Designing a minibinder for a bacterial cupin protein

How can a small protein grip a surface that mixes exposed backbone, aromatic rings and acidic side chains? Polar groups shed water when they are buried and need new partners, while rings need neighbours of a matching shape. This is the problem posed by the target, a bacterial cupin type-2 domain-containing protein. All structures and outcomes here are model predictions, and experiments could show different effects on binding.

Target sequence: MNKEAVDQLFKAGEPNPYGEFFTGQTFLTNLTDTPDGSAGIGVVTFEPGARNNWHIHHDGYQILLVTGGLGWYQEAGQPAQALKKGDVAVTHDGVKHWHGAQADSWFEHIAITAGTPEWLEAVSDAEYTQL

Starting binder, 90 residues: QLKRARFIVMVRDGNGHTALVSFEDEKEALEVAKRMAEKFKDSPDVRVHLAIFKKPITSKEFLEILRKLKEELRKEPFTPKAELTIIVID

Computed backbone of the complex, before any changes:
């Protein structure tokens, strides 16, 4: 299975250099920064079951625009939310969260990210498989 | 409540984008910092730093310190007296 099997709106990215903070294989394409430099815009593609660690965006936010596949988004203390093409998830300043692919699907989204991400613990297989 | 830690690994790129991860254990922090530096070895504008504090600090408090000293950290390793040591990992 390669990244070409994903229904992608954008060119597939390179292996994610921040993969240390992800479970499973992901790919990242940096698109652009906003004109004032306050946010970065990129595309992340997740293989089935892949996901990032819990994390927080300090003094910022993250907006996910789902472009393909099926994903999960979860804020700490809340149930996970299923995501599909066309969905939008917004993470506010200081909110601990994670996102990634569902177990049987690739997942692709645009991320608009401001502030400084702090990477926390991984989402364990035990925690993930209960979704 | 933000977690307090003595060891913070920071990855900074040439555009000023920064990512952090905090550790309670120095050996773990150093190992992660070295793996990140290896991942970015072909990206000369990316710097990996290990910040070491005598007393635990939140990532938000760390970011305030960095904001004040941003120019120095982008260009040179820097060790404030007694409270903070920052090591560039190559």
């Amino acid at each position: 299975m390669n990244k070409e099997a994903v229904d992608q709106l954008f060119k597939a990215g390179e292996p994610n250099p921040y993969g240390e903070f992800f479970t499973g294989q992901t790919f990242l394409t940096n698109l652009t920064d906003t004109p004032d430099g306050s946010a970065g815009i990129g595309v992340v593609t997740f293989e089935p079951g892949a996901r990032n660690n819990w994390h927080i965006h300090h003094d910022g936010y993250q907006i996910l625009l789902v472009t393909g596949g099926l994903g999960w988004y979860q804020e700490a203390g809340q149930p996970a939310q299923a995501l599909k093409k066309g969905d939008v998830a917004v993470t506010h300043d200081g909110v601990k969260h994670w996102h990634g692919a569902q177990a049987d699907s690739w997942f692709e989204h645009i991320a608009i990210t401001a502030g400084t991400p702090e990477w926390l613990e991984a989402v364990s297989d035990a925690e993930y498989t209960q979704l | 409540q933000l977690k307090r830690a003595r060891f913070i690994v920071m990855v900074r790129d040439g555009n000023g984008h920064t990512a952090l991860v905090s550790f309670e254990d120095e050996k773990e922090a150093l190992e992660v910092a070295k793996r990140m530096a290896e991942k970015f070895k072909d990206s000369p504008d990316v710097r990996v730093h290990l910040a070491i504090f005598k007393k635990p600090i939140t990532s938000k408090e760390f970011l305030e310190i960095l904001r004040k000293l941003k120019e120095e950290l982008r260009k040179e390793p820097f060790t404030p007296k007694a409270e903070l040591t920052i090591i560039v990992i190559d």

The binder's second strand pairs with a target strand at target Pro117 and Trp119, flanked by contacts from two binder helices. Each trial mutates the running best, initially the starting binder. Residues belong to the binder unless marked as the target's.

Problem: What does Val21 to Trp do in the second strand?

Solution: It ranks lower and is dropped. Valine rests against target Phe21 and Trp119; tryptophan keeps both and reaches target Tyr18. The added contact does not explain the loss, though the large ring may fit awkwardly.

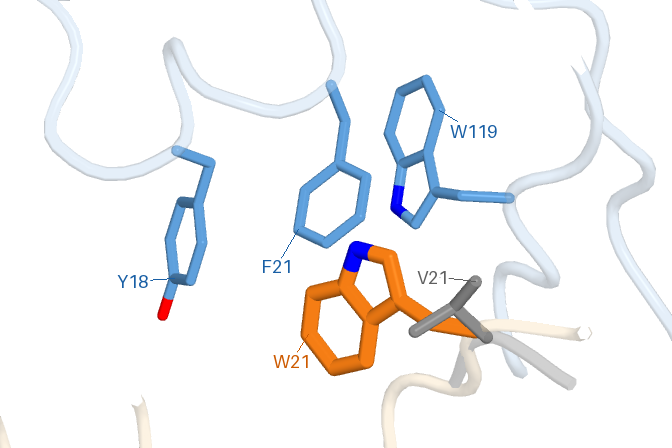
Val21 to Trp beside target Tyr18, Phe21 and Trp119, with the old side chain gray, the new one orange and target residues blue. Dashes in these pictures mark polar contacts in a single prediction; the description keeps to bonds found in a majority of the models.

Problem: How does Ala19 to Pro fare in the same strand?

Solution: Predicted binding is greatly reduced, and alanine stays. Alanine only grazes target Tyr18, Pro117 and Trp119, yet the proline variant cannot be placed reliably. Proline lacks a backbone NH and probably distorts the pairing strand.

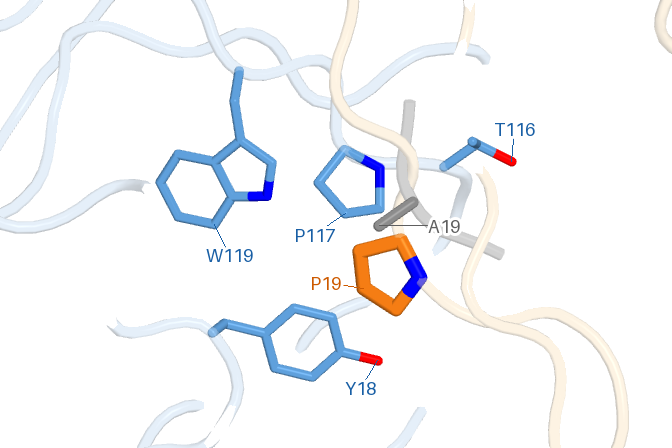
Ala19 to Pro, with the variant laid onto the earlier pose, near target Tyr18, Thr116, Pro117 and Trp119.

Problem: What follows from Val11 to Trp in the first strand, Val21 to Asn, and Lys39 to Met in the first helix?

Solution: The trio comes out far behind in the prediction and is discarded. Position 11 trades target Tyr18 for target Phe21 and Trp119, while position 39 stays marginal. Asn21 hydrogen-bonds to the backbone of target Trp119 but stops packing against that residue. A polar amide may suit this aromatic patch poorly, though no mutation is isolated.

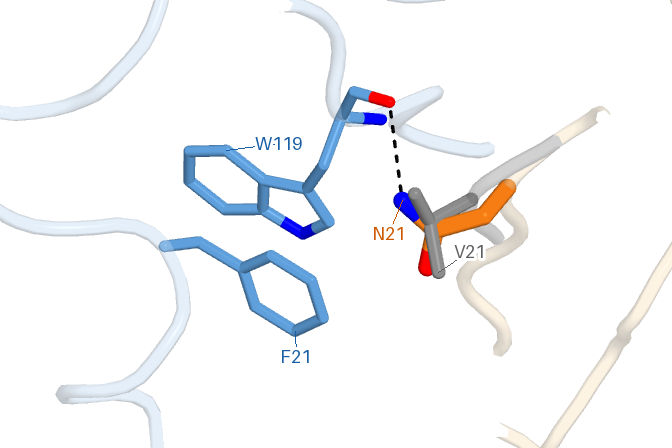
Val21 to Asn beside target Phe21 and Trp119.

Problem: What about Thr18 to Gly in the second strand, Arg35 to Val in the first helix and Lys60 to Arg in the second helix?

Solution: Predicted binding is about unchanged, so the running best stands. Position 18 gives up packing on target Thr116 for backbone hydrogen bonds to target Tyr18 and Trp119. Position 35 loses its salt bridge to target Glu20, while position 60 keeps one to target Asp59 and adds target Asp93. Gains and losses may cancel.

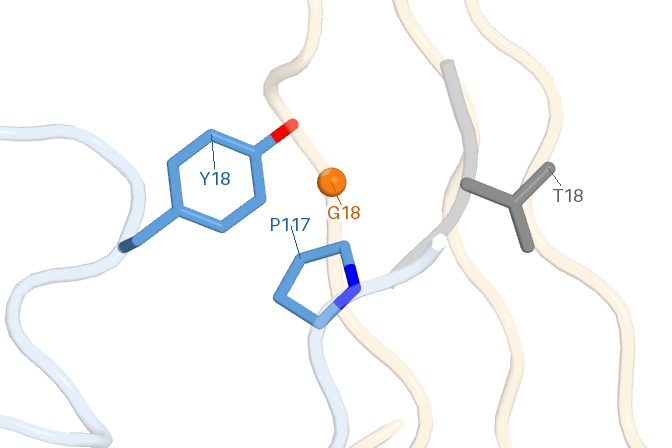
Thr18 to Gly, with the old binder laid onto the new pose, near target Tyr18 and Pro117.

Problem: What happens with Leu63 to Phe in the second helix?

Solution: The result is a far poorer predicted binder, so leucine remains. Leucine nestles against target His58 and Thr116, whereas phenylalanine leaves both for target Asp59. The rigid ring seemingly fits this spot badly, and a new salt bridge from Arg67 to target Asp59 does not compensate.

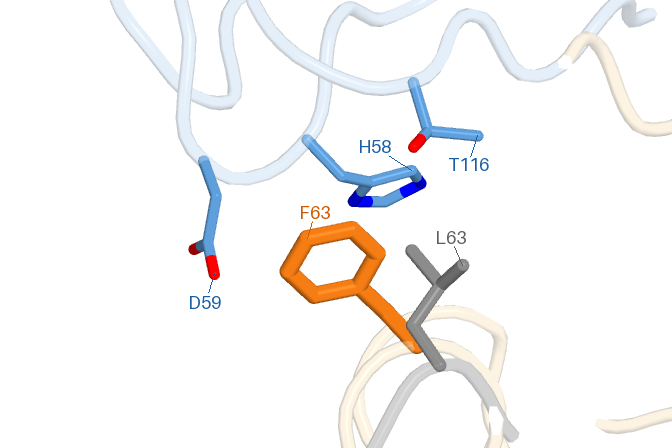
Leu63 to Phe near target His58, Asp59 and Thr116.

Problem: What does Lys60 to Arg do alone?

Solution: It ranks about level and is not kept. The salt bridge moves from target Asp59 to target Asp93, apparently an even exchange.

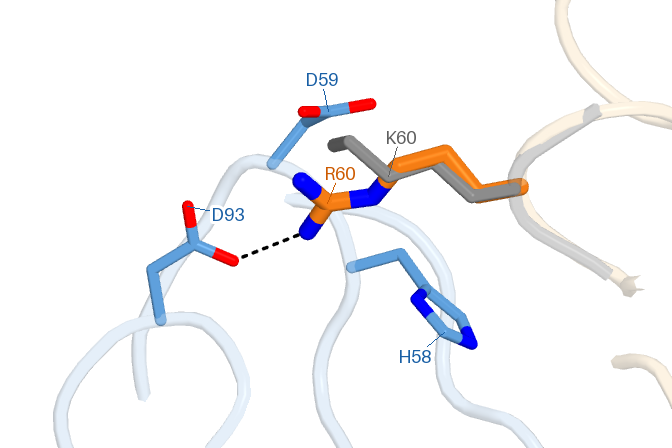
Lys60 to Arg near target His58, Asp59 and Asp93.

Problem: How do Leu20 to Glu in the second strand, Met36 to Gln in the first helix and Leu63 to Met fare together?

Solution: The predicted effect is strongly negative, and none is retained. No dependable pose emerges. Leu20 lies against target Thr116 and Glu118, where a new acid could be repelled. Glutamine also puts a polar group where Met36 covers target Tyr18 and Phe21, so the cause remains uncertain.

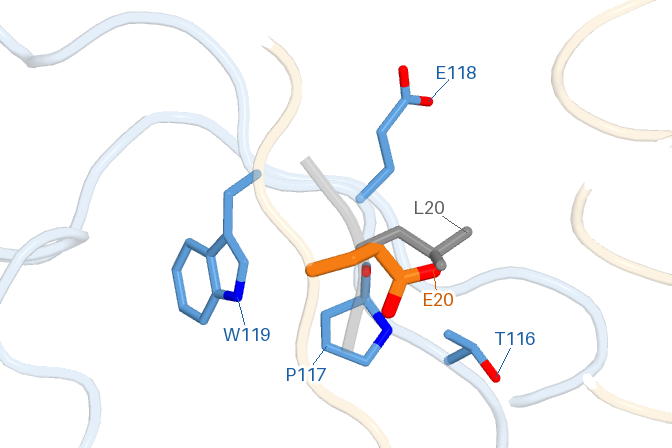
Leu20 to Glu near target Thr116, Pro117, Glu118 and Trp119.

Problem: What comes of His17 to Asn, Leu20 to Ile and Ser22 to Trp, all in the second strand?

Solution: This variant ranks much lower and is set aside. Position 17 loses its hydrogen bond to target Asp33, isoleucine preserves leucine's contacts, and tryptophan adds packing to serine's hydrogen bond with target Glu118. Ser59 and Lys60 lose their links to target Glu118 and Asp59 respectively, hinting that the second helix is disturbed.

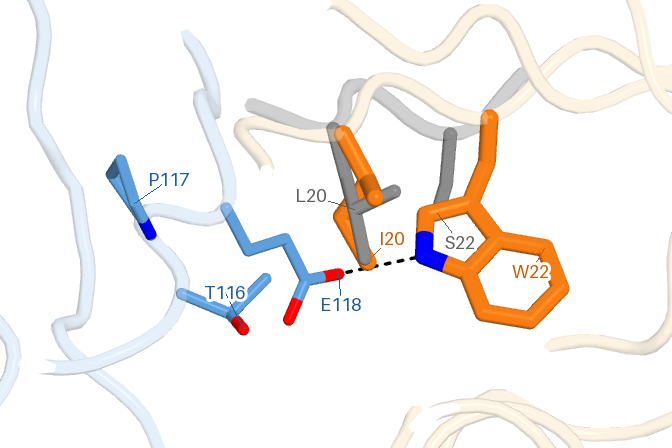
Leu20 to Ile and Ser22 to Trp near target Thr116, Pro117 and Glu118.

Problem: What is the effect of Leu20 to Phe?

Solution: Predicted binding is improved, and this becomes the running best. Phenylalanine keeps the backbone hydrogen bonds and the packing on target Thr116 and Glu118, and extends its packing to target His58 and Pro117. The ring probably fills space that leucine leaves open, outweighing losses such as Lys60's salt bridge.

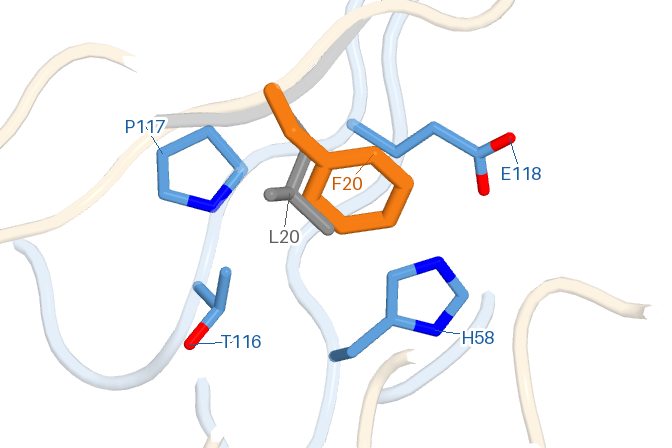
Leu20 to Phe beside target His58, Thr116, Pro117 and Glu118.

Problem: Next door, what does Ala19 to Tyr do?

Solution: It comes out behind in the prediction and is dropped. Alanine now sits against target Pro117, and tyrosine adds target Tyr18, Phe21 and Trp119. However, Val11 loses target Tyr18 and Met36 loses target Phe21, suggesting that the ring displaces its neighbours.

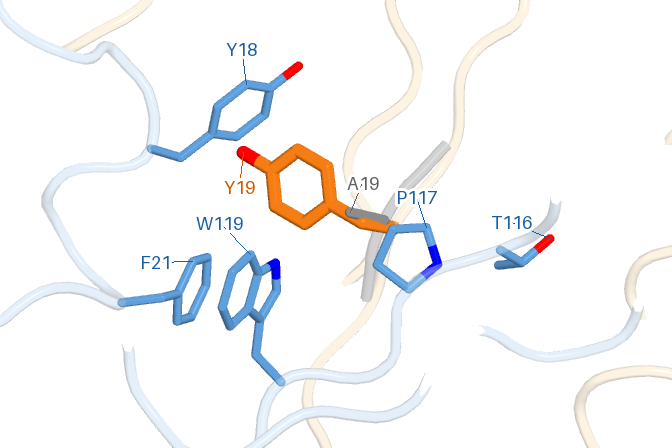
Ala19 to Tyr among target Tyr18, Phe21, Thr116, Pro117 and Trp119.

Problem: What about Val11 to Leu, Phe40 to Met in the first helix and Arg67 to Lys in the second?

Solution: The ranking hardly moves, and the running best stays. Leucine adds target Phe21 to valine's contact with target Tyr18, methionine covers target Pro17 and Tyr18 as phenylalanine does, and position 67 loses its salt bridge to target Asp59. The aromatic patch seems to tolerate these modest hydrophobic swaps.

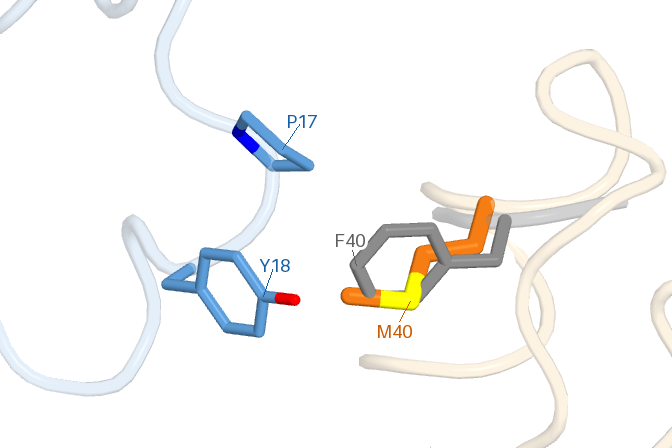
Phe40 to Met beside target Pro17 and Tyr18.

Problem: What follows from Asn15 to Ser in a loop, Ala19 to Leu and Arg35 to Gln?

Solution: Predicted binding is sharply reduced, and all are discarded. Position 15 loses a faint contact with target Asp33, and position 35 its salt bridge to target Glu20. Leu19 reaches the same target rings as tyrosine, so crowding is again plausible, though not isolated.

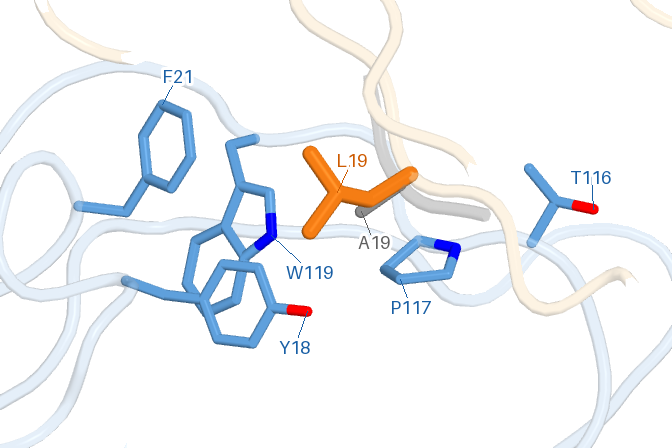
Ala19 to Leu among target Tyr18, Phe21, Thr116, Pro117 and Trp119.

Problem: How does His17 to Asn fare alone?

Solution: The predicted effect is roughly neutral, and histidine stays. Both the hydrogen bond and the packing with target Asp33 disappear, suggesting that this contact contributes little.

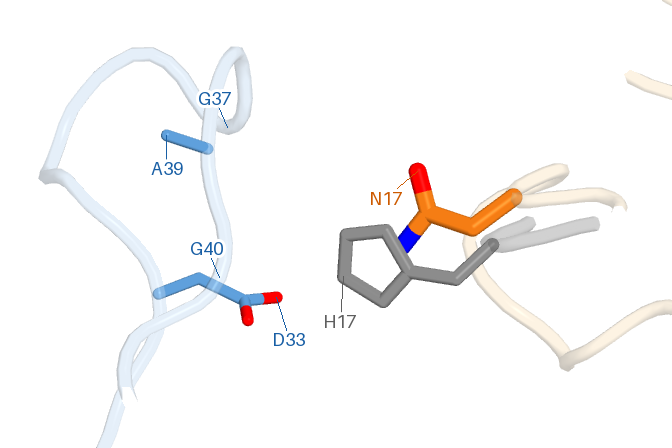
His17 to Asn near target Asp33, Gly37, Ala39 and Gly40.

Problem: What do Thr18 to Val, Ser22 to Lys and, in a loop, Ser43 to Tyr do together?

Solution: They yield a better predicted binder, the new running best. In the preceding design, all three make little or no target contact. Now valine packs against target Thr116, lysine forms a salt bridge with target Glu118, and tyrosine lies against target Pro17. Each pairing makes chemical sense, but the credit cannot be divided.

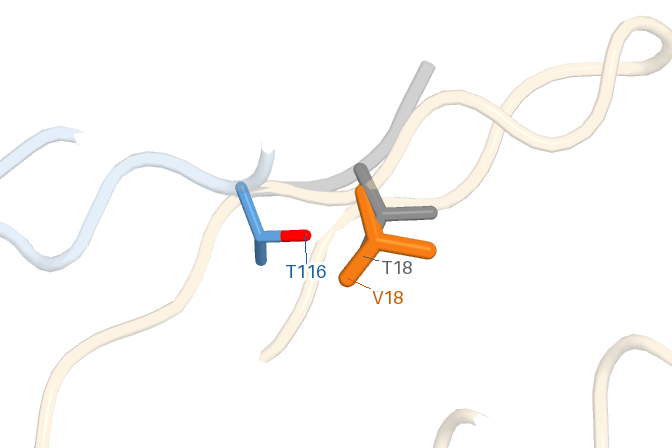
Thr18 to Val beside target Thr116.

Problem: What does Val32 to Leu do in the first helix?

Solution: Predicted binding is essentially unchanged, so valine remains. The longer side chain keeps the contact with target Glu20 and also reaches target Phe21, perhaps adding little where Val21 and Met36 already pack.

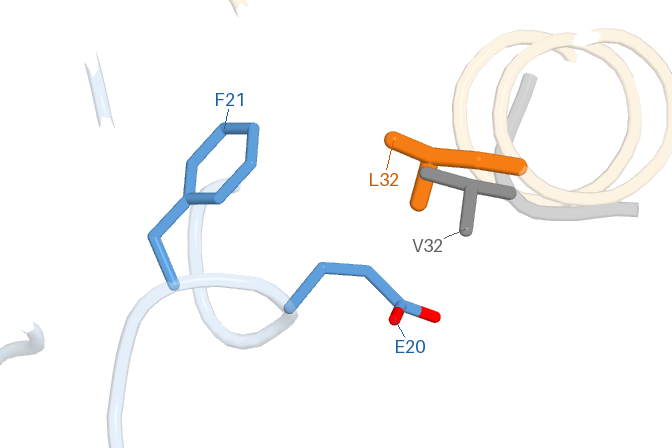
Val32 to Leu beside target Glu20 and Phe21.

Problem: What comes of Gln1 to Glu at the chain's start, Tyr43 to Lys, and Ser59 to Tyr in the second helix?

Solution: The combination ranks far lower and is dropped. Position 1 lets go of target Leu120, and position 43 swaps packing on target Pro17 for a salt bridge to target Glu14. Position 59 trades its hydrogen bond to target Glu118 for packing on target His58. Val18 and Leu63 both lose target Thr116, possibly because the bulky Tyr59 shifts the binder.

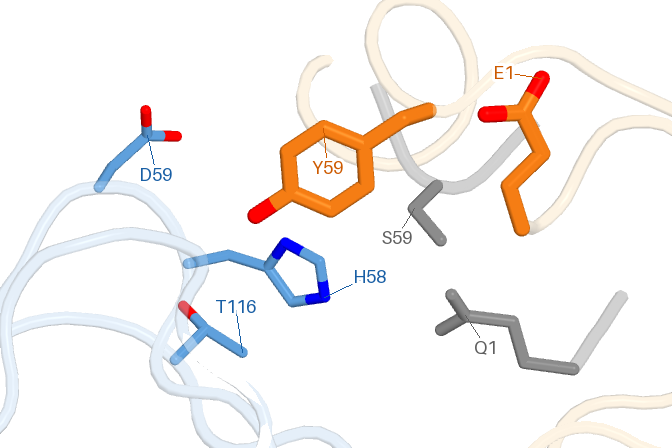
Ser59 to Tyr and Gln1 to Glu, with the old binder laid onto the new pose and target His58, Asp59 and Thr116 drawn.

Problem: How do Ala19 to Arg, Arg35 to Glu and Leu63 to Tyr fare?

Solution: The predicted effect is heavily negative, and the running best holds. Arg19 reaches beyond target Pro117 to target Tyr18 and Trp119. Glu35 replaces a salt bridge with a like charge near target Glu20. Tyr63 keeps leucine's contacts and hydrogen-bonds to target Asp59. Repulsion and excess bulk could both contribute.

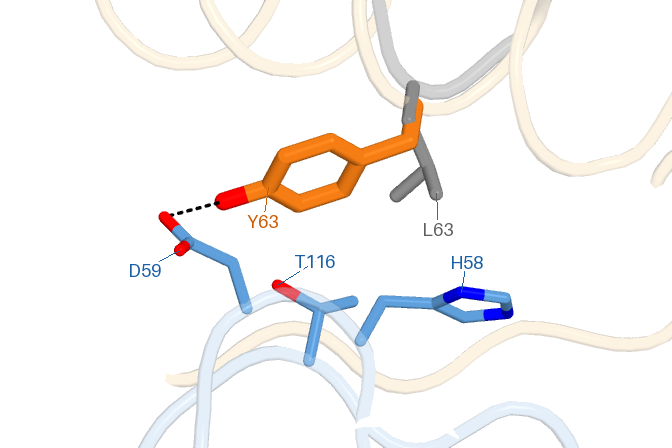
Leu63 to Tyr near target His58, Asp59 and Thr116.

Problem: What happens with Gln1 to Lys, Val18 to Leu and Phe20 to Val?

Solution: This trial comes out far behind in the prediction and is not kept. Position 1 loses target Leu120, and Leu18 only brushes target Thr116. Val20 retains the backbone pairing but stops packing against target His58 and Pro117, which plausibly undoes phenylalanine's gain.

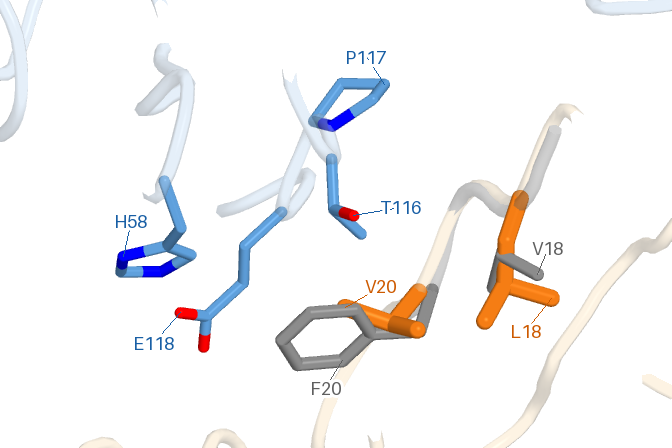
Phe20 to Val and Val18 to Leu near target His58, Thr116, Pro117 and Glu118.

The overall best carries Thr18 to Val, Leu20 to Phe, Ser22 to Lys and Ser43 to Tyr. It ranks far above the start, and its interface is predicted with confidence.

Final sequence: QLKRARFIVMVRDGNGHVAFVKFEDEKEALEVAKRMAEKFKDYPDVRVHLAIFKKPITSKEFLEILRKLKEELRKEPFTPKAELTIIVID

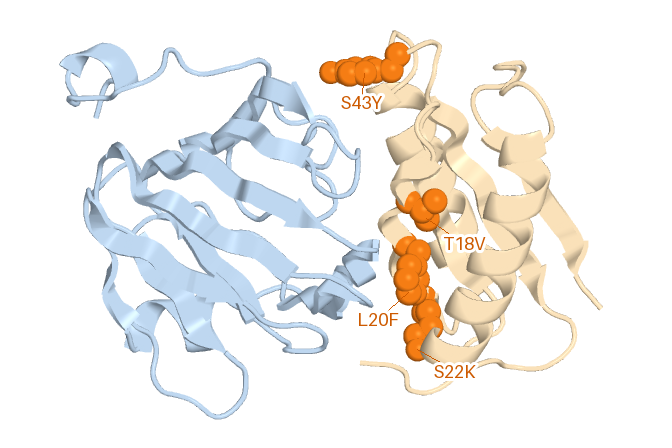
The final complex, with the target pale blue, the binder pale orange and side chains that differ from the start as orange spheres.

What does this target want from a binder? The predictions favor an intact strand paired with target Pro117 and Trp119, with phenylalanine at binder position 20 reaching target His58. They favor small alanine at 19, compact valine at 21 and leucine at 63, with hydrophobic side chains at 11, 36 and 40 covering target Tyr18 and Phe21. Val18, Lys22 and Tyr43 are favored as a group, and the best design keeps Ser59 and Arg35 facing target Glu118 and Glu20 respectively.

The predictions disfavor proline or bulk at 19, tryptophan at 21 and phenylalanine at 63. Less certainly, since the evidence comes from combined mutations, they disfavor tyrosine at 59 and acids at 20 or 35, beside the target's own acids.